The target is a thioredoxin-like fold domain-containing protein from Stentor coeruleus.

Target sequence: MEHVFGTQLIGHNGPVATSNVTFRYKLVYFSAKWCPLCKVFTSQLASFYSLVNSYEQIFEVLFVSYDRNKSDFNEYFNEMPWLAVKYEDRKRIGKLEKRFGVHDVPFLALIDDDGNIKSKDAKNDIITKGIRALNEWDAALYK

Starting binder sequence: MIPLELLEKLEKAAPIHKARKAELKRLKDAGDKAGIERFRKKHGYTKLQVKVLLKEGFDLEEQSAEQRAAHRAAARRHHHHQ

Computed backbone of the complex, before any changes:
């Protein structure tokens, strides 16, 4: 986790230690404010996040920004309830793009506790299955 | 297979989520903009989340259907126009 995402993440209430991201499902979200499809999906992901996590947090999202400047990153991140990879760490963000094989945004991947990619299809799971997406993620992690 | 403990947490989450949507609707219907902003801050919601929660008829299943339609249309454009 830390060697992939850094030791600290951006949270809305200050920095969050990457080692504290221990939820059952962990997702990595590649996105940008300038992408209209991203804004549509961010709305759905935020709704899903709010529903699923209302009683107890079950999953977390790490936003990886393709925004062209810090101001756009901040504006877009303010629409997200989850965490982000440090925007200034552009080398890390470039490595994440290569590691995940990101060709287009929005892109949502499922990872395990070691940061290994378990699914690159998590966006489609939410779009097509709603709450049943969790069944697909659990199968991908524990097959 | 989702563990039983996780299913129980999801079952508890549903009524909480529904109650929060109902409270936001009540505040909107009353024209209580200050109350909406206090509610947003109380629960740590973004302005987008409040806007999404205030949509009439909005639920996860209905939202998923709308997003599936938008996603299919965008996918066809991506294949045919890119």

All structures here were predicted, and the effect of each substitution was inferred from those predictions rather than measured.

Trial 1 made the substitution Arg68Asn in the binder, and it ranked higher than the starting design. Arg68, in helix 4, had only grazed the target's Thr128, and the asparagine made no lasting contact. Elsewhere, binder Thr46 gained packing against the target's Pro81, so any benefit was probably indirect. Asn68 was carried forward.

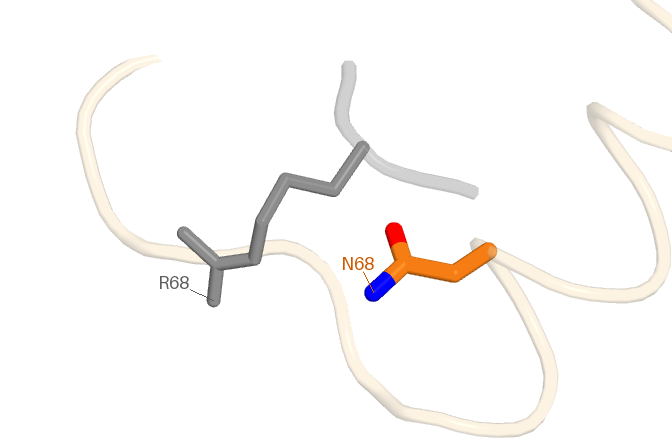
Arg68Asn, with the old binder laid onto the new pose and no target residue near enough to draw; close-ups show old side chains in gray, new ones in orange and target residues in blue. Only one of the repeated predictions is pictured each time, with dashes for its possible hydrogen bonds; some don't hold up in repeat predictions, and the text doesn't count them.

Trial 2 combined Leu6Lys, Lys9Asn and Leu48Phe, and predicted affinity fell sharply. In helix 1, Leu6 had rested against the target's Arg24, Tyr25 and Ile58, while Lys9 formed a salt bridge with the target's Glu56. Leu48, in helix 3, had met the target's Thr42, Ser43 and Glu79. The variant could not be placed reliably on the target. A charge in a nonpolar contact, a lost ion pair or a bulkier ring could each have been responsible, and none was kept.

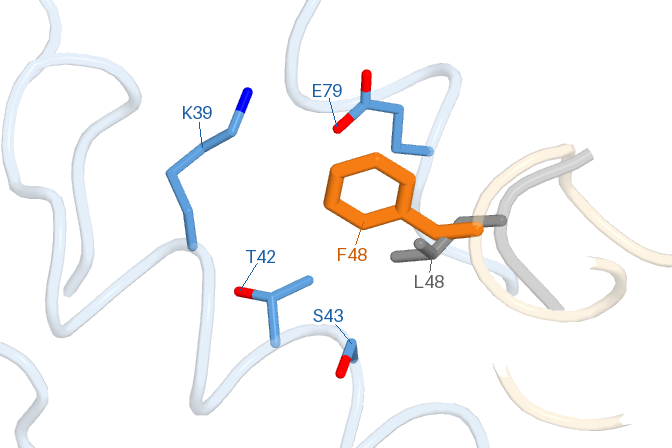
Leu48Phe beside the target's Lys39, Thr42, Ser43 and Glu79.

Trial 3 tested Ile2Val, which was strongly disfavored by the calculation. Ile2, in the binder's opening loop, had packed against the target's Leu134 and Asn135. Valine is shorter by just one carbon, yet no dependable binding mode emerged. This version of the binder may have relied heavily on that small contact, and Ile2 stayed.

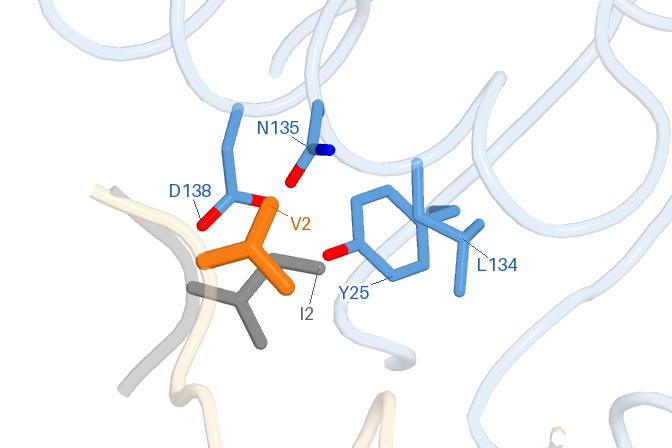
Ile2Val near the target's Tyr25, Leu134, Asn135 and Asp138.

Trial 4 introduced Leu6Phe, Ala13Ile and Ala14Gln, and ranked far below the best design so far. Besides replacing Leu6 at the target's Tyr25 and Ile58, it enlarged two helix 1 alanines. Both had brushed the target's Leu51, and Ala13 also lay near its Val52, Ser54 and Tyr55. The complex became uncertain, perhaps because larger side chains left the helix no room to settle. The set was discarded.

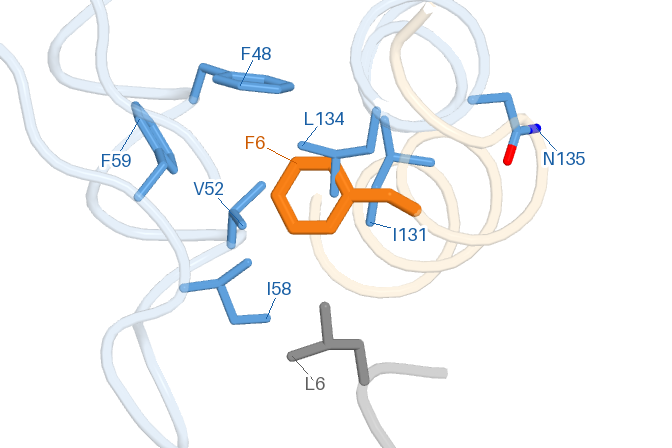
Leu6Phe, laid onto the earlier pose, with target residues including Phe48, Val52, Ile58, Ile131 and Leu134.

Trial 5 brought together Lys9Arg, Ile16Arg and His17Tyr, a set computed to be highly unfavorable. Along helix 1, Lys9 had paired with the target's Glu56, Ile16 had covered its Ser54 and Tyr55, and His17 had leaned on its Leu51. With larger residues at all three sites, the prediction gave no trustworthy arrangement and no way to apportion blame. All were dropped.

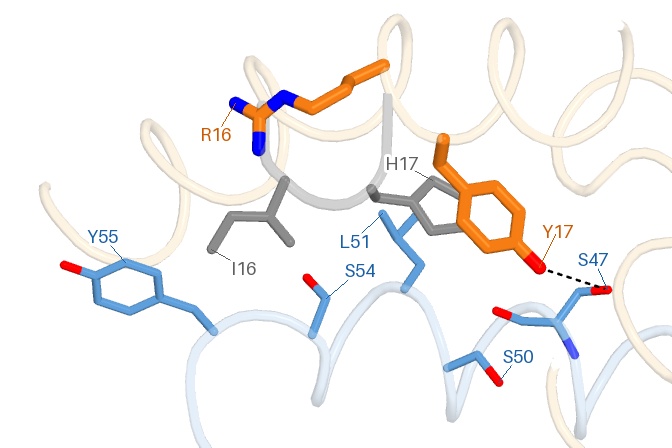
His17Tyr and Ile16Arg facing the target's Ser47, Ser50, Leu51, Ser54 and Tyr55.

Trial 6 took Lys9Arg alone, and predicted affinity dropped steeply. Lys9 had both packed against the target's Tyr55 and formed the salt bridge to its Glu56, whereas the arginine variant found no convincing position. Since the positive charge was preserved, the site seemed to need lysine's slimmer shape as well. This substitution could by itself account for the previous result, and Lys9 was retained.

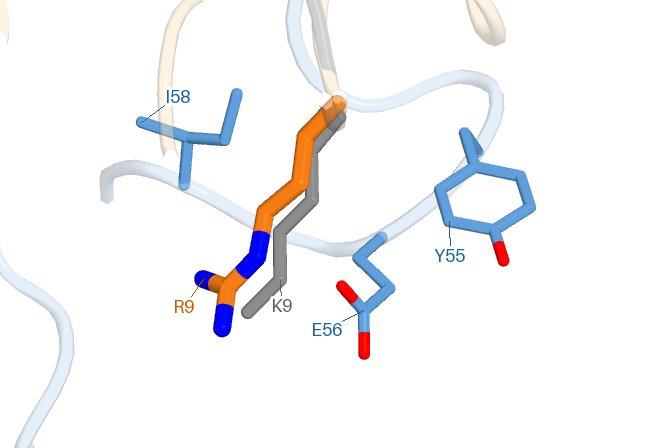
Lys9Arg next to the target's Tyr55, Glu56 and Ile58.

Trial 7 applied Lys12Met, Ala13Phe and Val52His, and the calculation heavily disfavored them. Lys12, in helix 1, had lain against the target's Tyr55 and hydrogen-bonded to it, a bond methionine cannot donate. The other substitutions put rings where Ala13 had skimmed the target and where Val52, in helix 3, had met the target's Ser43 and Ser47. Lost bonding or crowding might explain why no reliable complex appeared. None was adopted.

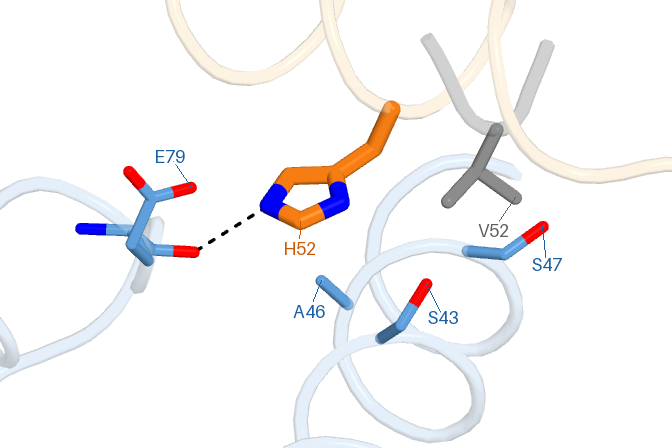
Val52His beside the target's Ser43, Ala46, Ser47 and Glu79.

Trial 8 paired Lys12Arg with Gln82Leu, and ranked lower than the best design so far. Arginine preserved both the packing and the hydrogen bond with the target's Tyr55, while position 82, at the binder's tail, stayed out of contact. Farther away, binder Thr46 lost a hydrogen bond to the backbone of the target's Glu79. The local contacts did not explain the decline, and the pair was set aside.

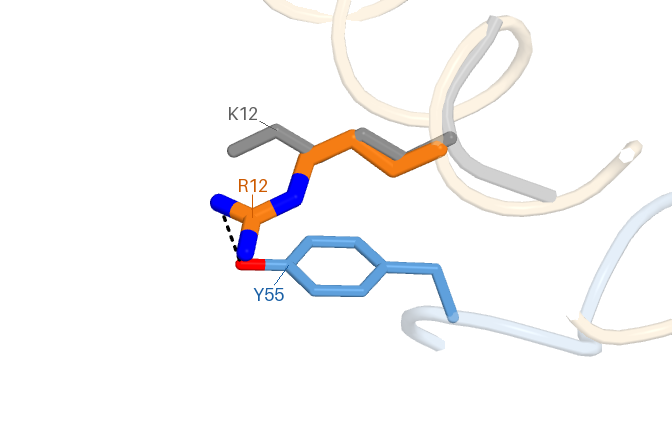
Lys12Arg against the target's Tyr55.

Trial 9 tested Leu10Met, and predicted affinity rose. Leu10, in helix 1, had sat against the target's Val52, Ile58 and Leu134. Methionine kept the Leu134 contact and exchanged the others for the target's Ile131, while binder Gln49 gained a hydrogen bond to the backbone of the target's Ala46. A flexible, nonpolar side chain plausibly suited this hydrophobic patch. Met10 joined Asn68 in the best design so far.

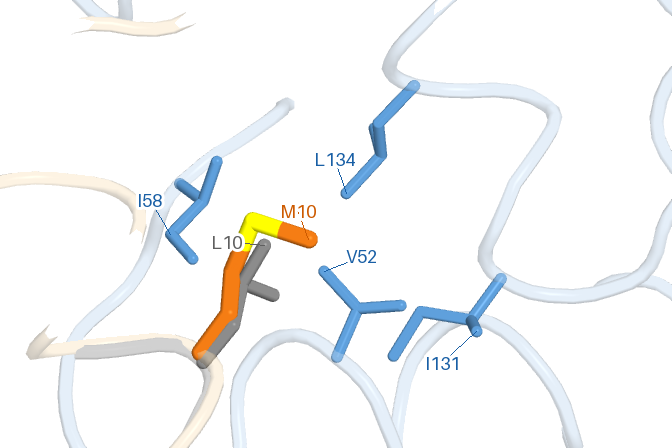
Leu10Met among the target's Val52, Ile58, Ile131 and Leu134.

Trial 10 combined Ile2Val with Gln63Phe, which was computed to be very unfavorable. Ile2 had been packing against the target's Leu134, Asn135 and Asp138, with its backbone hydrogen-bonded to Asp138. Gln63, in helix 4, had no persistent partner. As in trial 3, the complex was poorly defined, so the phenylalanine did not make up for valine in this background. Neither was kept.

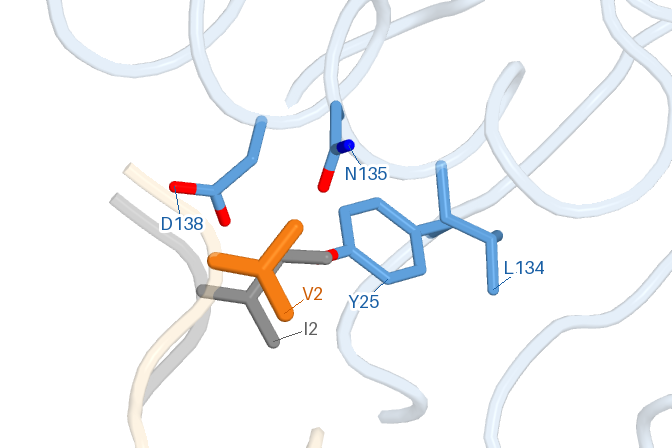
Ile2Val with the target's Tyr25, Leu134, Asn135 and Asp138.

Trial 11 introduced Lys12Phe, Thr46Ile and Ala75Phe, and ranked much lower. Lys12 had hydrogen-bonded to the target's Tyr55. Thr46, in the loop before helix 3, had bonded to the backbone of the target's Glu79 while nestling against Glu79, Met80 and Pro81. Neither replacement could supply such a bond, and Ala75, in helix 4, had no stable contact to build on. The binder could not be positioned with confidence, and the set was rejected.

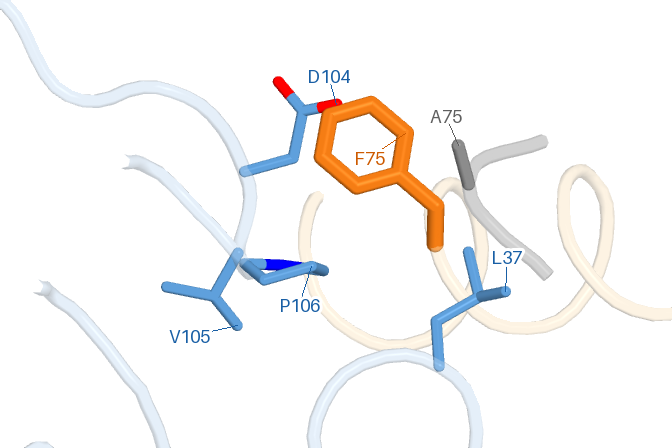
Ala75Phe, laid onto the earlier pose, near the target's Leu37, Asp104, Val105 and Pro106.

Trial 12 made the single substitution Thr46Val, and predicted affinity fell a long way. Valine has nearly the shape of threonine, with a methyl in place of the hydroxyl, yet it yielded no credible complex. This suggested that the hydrogen bond to the backbone of the target's Glu79 mattered beyond the packing, which would also fit the isoleucine result. Thr46 remained.

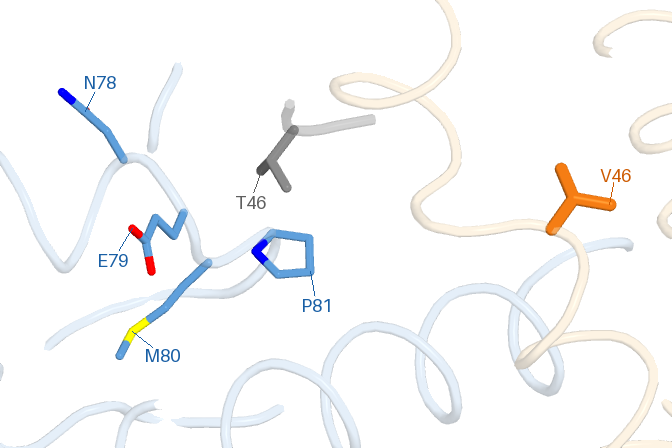
Thr46Val, laid onto the earlier pose, beside the target's Asn78, Glu79, Met80 and Pro81.

Trial 13 tried Gln63Phe by itself, and it was strongly disfavored by the calculation. Where glutamine had made no regular contact, the ring packed against the target's Ile131, Arg132, Leu134 and Asn135. However, the binder shifted. Its Met10, Gln49 and Phe58 gained interactions, but its Ile2 lost contact with the target's Asn135 and the backbone bond to Asp138, and its His17 left the target's Ser50. In this background, accommodating the ring apparently cost more than it offered, so Gln63 stayed.

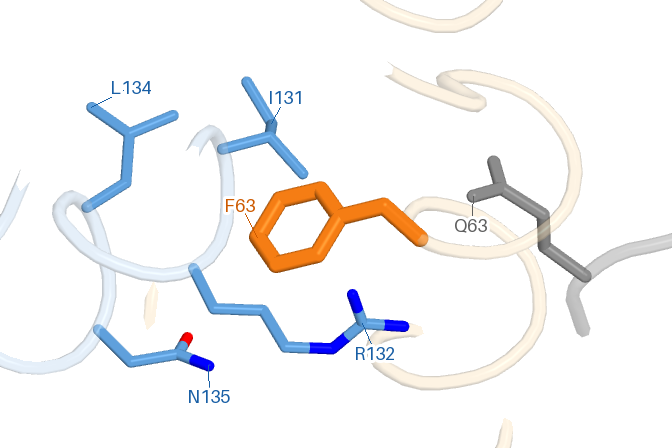
Gln63Phe, with the old binder laid onto the new pose, at the target's Ile131, Arg132, Leu134 and Asn135.

Trial 14 tested Asp59Asn, and predicted affinity was essentially unchanged. Neither residue at this loop position engaged the target consistently, so removing the negative charge seemed to matter little. Binder Met1 lost a backbone hydrogen bond to the target's Asp138 at no evident cost. The substitution was not carried forward.

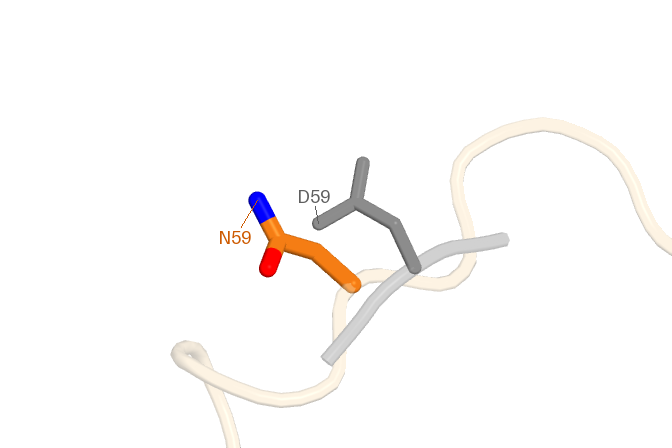
Asp59Asn, with no target residue close enough to draw.

Trial 15 paired Met10Leu with Pro15Ala, and was computed to be favorable. The restored leucine kept contact with the target's Leu134 and moved from its Ile131 to its Ile58. Position 15 had no steady partner before or after. Binder Met1 and Ile2 even lost their backbone bonds to the target's Asp138, and Leu6 left the target's Arg24. Still, this design differed from the lower-ranking one of trial 1 only by Pro15Ala, which pointed to that substitution. Proline disrupts helical hydrogen bonding, so alanine may have steadied helix 1. Both substitutions were kept.

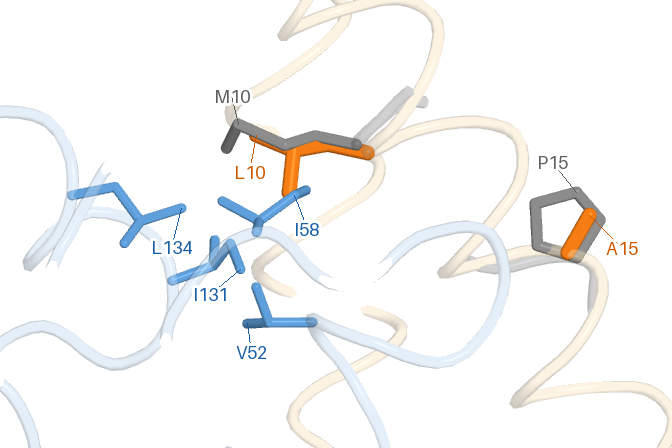
Met10Leu and Pro15Ala, with the target's Val52, Ile58, Ile131 and Leu134.

Trial 16 combined Ile2Val, Gln63Phe and Asn68Arg, and ranked higher than the best design so far. Val2 held on to the target's Leu134 but not its Asp138, and Phe63 spread over the target's Ile131, Arg132, Leu134 and Asn135. The restored Arg68 made no lasting contact. Binder Phe58 gained the target's Phe48 and Leu51, and binder Glu56 reached the target's Ser47, although Leu60 and Gln49 each lost an interaction.

Ile2Val and Gln63Phe had ranked far lower both separately and together, so their effect evidently depended on the surrounding sequence. Valine may have left room for the ring, since both touched the target's Leu134, but trial 10 showed that the pair alone was insufficient. The binder now also differed at positions 10, 15 and 68, whose contributions could not be separated. All three substitutions were carried forward.

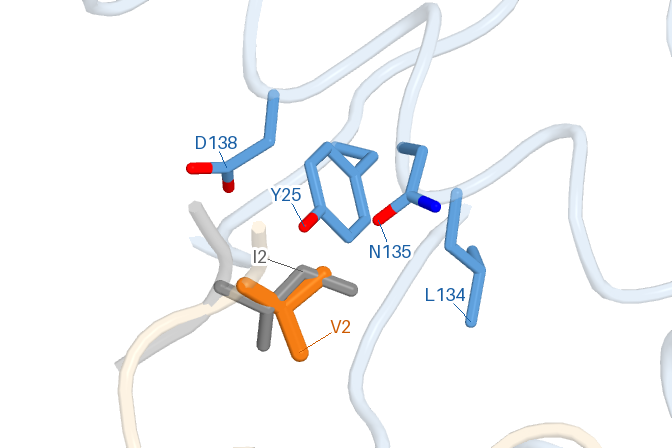
Ile2Val alongside the target's Tyr25, Leu134, Asn135 and Asp138.

Trial 17 introduced Lys55Tyr, Asp59Asn and Ser64Val, and the calculation favored them. Binder positions 55, in a loop, and 64, in helix 4, made no sustained contact, and Asn59 merely skimmed the target's Ile131, as aspartate had. The differences lay elsewhere. Binder His17 gained a hydrogen bond to the target's Ser54, Gln49 regained its bond to the target's Ala46 backbone, and Lys9 reached the target's Ile58, while some packing at the target's Ser47 and Ile58 was lost. The binder may have settled slightly differently, but no one substitution could be credited. All were retained.

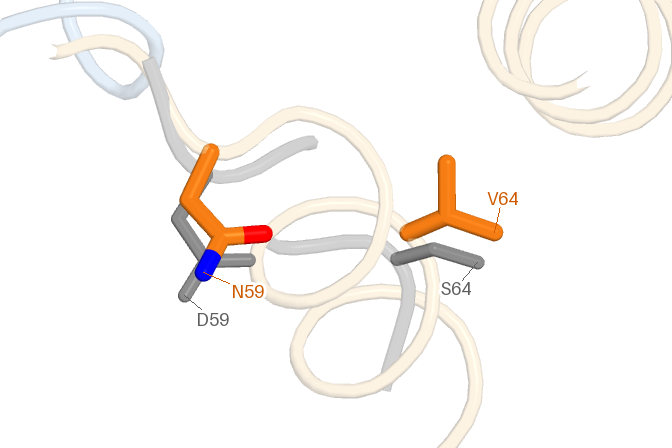
Asp59Asn and Ser64Val, with no target residue near enough to show.

Trial 18 applied Glu56Val and Leu60Ser, and predicted affinity dropped markedly. The binder's loop residue Glu56 had hydrogen-bonded to the target's Ser47, whereas valine only brushed the target's Leu51. Leu60, in helix 4, had packed between the target's Leu51 and Ile131, and the small, polar serine scarcely reached Ile131. Binder His17 also lost the target's Ser50 and Ser54. New contacts, including a salt bridge from binder Glu62 to the target's Arg132, apparently could not compensate. The pair was discarded.

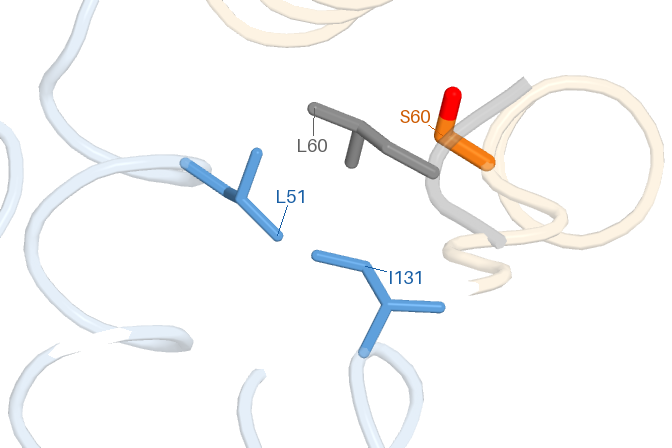
Leu60Ser at the target's Leu51 and Ile131.

Trial 19 combined Leu10Ile, Gln49Glu and Val52Ile, and ranked far lower. Ile10 touched the target's Ile58 instead of its Leu134. In helix 3, Gln49 had hydrogen-bonded to the backbone of the target's Ala46 and packed against its Pro81, but glutamate, lacking the amide donor, lay against the target's Ser47 and Leu51. Ile52 also met Leu51, where valine had grazed the target's Ser43 and Ser47. Binder Thr46 lost its bond to the target's Glu79 backbone. Helix 3 seemed to have slid from its polar anchors, though the cause was not isolated, and none was kept.

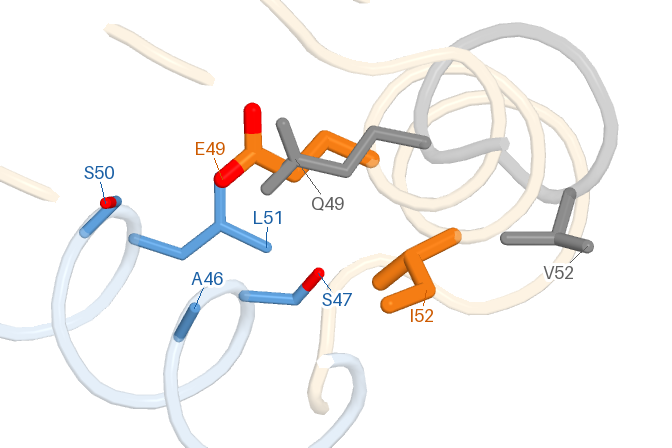
Gln49Glu and Val52Ile, with the old binder laid onto the new pose, by the target's Ala46, Ser47, Ser50 and Leu51.

The best design overall came from trial 17. It carried Ile2Val, Pro15Ala, Lys55Tyr, Asp59Asn, Gln63Phe and Ser64Val, ranked far above the starting design, and had a confidently predicted interface.

Final binder sequence: MVPLELLEKLEKAAAIHKARKAELKRLKDAGDKAGIERFRKKHGYTKLQVKVLLYEGFNLEEFVAEQRAAHRAAARRHHHHQ

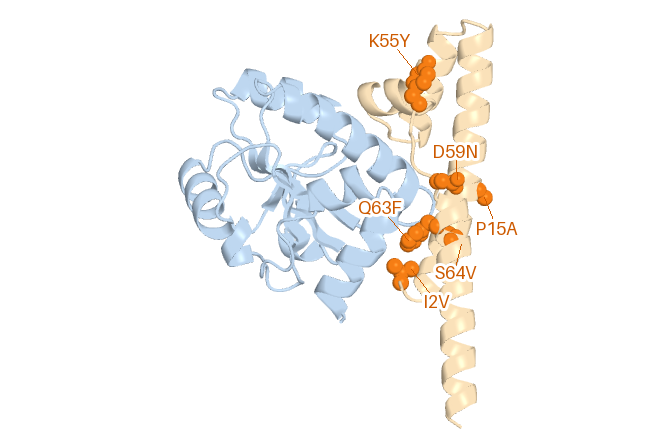
The whole final complex, with the target in pale blue, the binder in pale orange and side chains that differ from the start as orange spheres.

Against this target, the predictions favored a binder that combined nonpolar packing with a few well-placed polar side chains. In helix 1, they favored Leu6 on the target's Tyr25 and Ile58, and leucine or methionine at position 10 on the target's Leu134. Lys9 paired with the target's Glu56, while Lys12, Ile16 and His17 covered the target's stretch from Ser50 to Tyr55. Around helix 3, they favored hydrogen-bond donors for the target's backbone, with Thr46 at Glu79 and Gln49 at Ala46. Binder Leu48 packed nearby, and binder Glu56 bonded to the target's Ser47. Hydrophobic residues at binder positions 58, 60 and 63 covered the target's Phe48, Leu51, Ile131 and Leu134, bordered by binder Glu66 and Gln67 at the target's Arg132 and Asn135.

The predictions disfavored arginine at position 9 and the loss of the hydroxyl at position 46, and they preferred alanine to proline at position 15. Less certainly, because these substitutions came in groups, they argued against bulk at positions 6, 13 and 52, glutamate at 49 and a small polar residue at 60. Val2 and Phe63 were favored only together and alongside Leu10, Ala15 and Arg68, so they should not be expected to help in every background.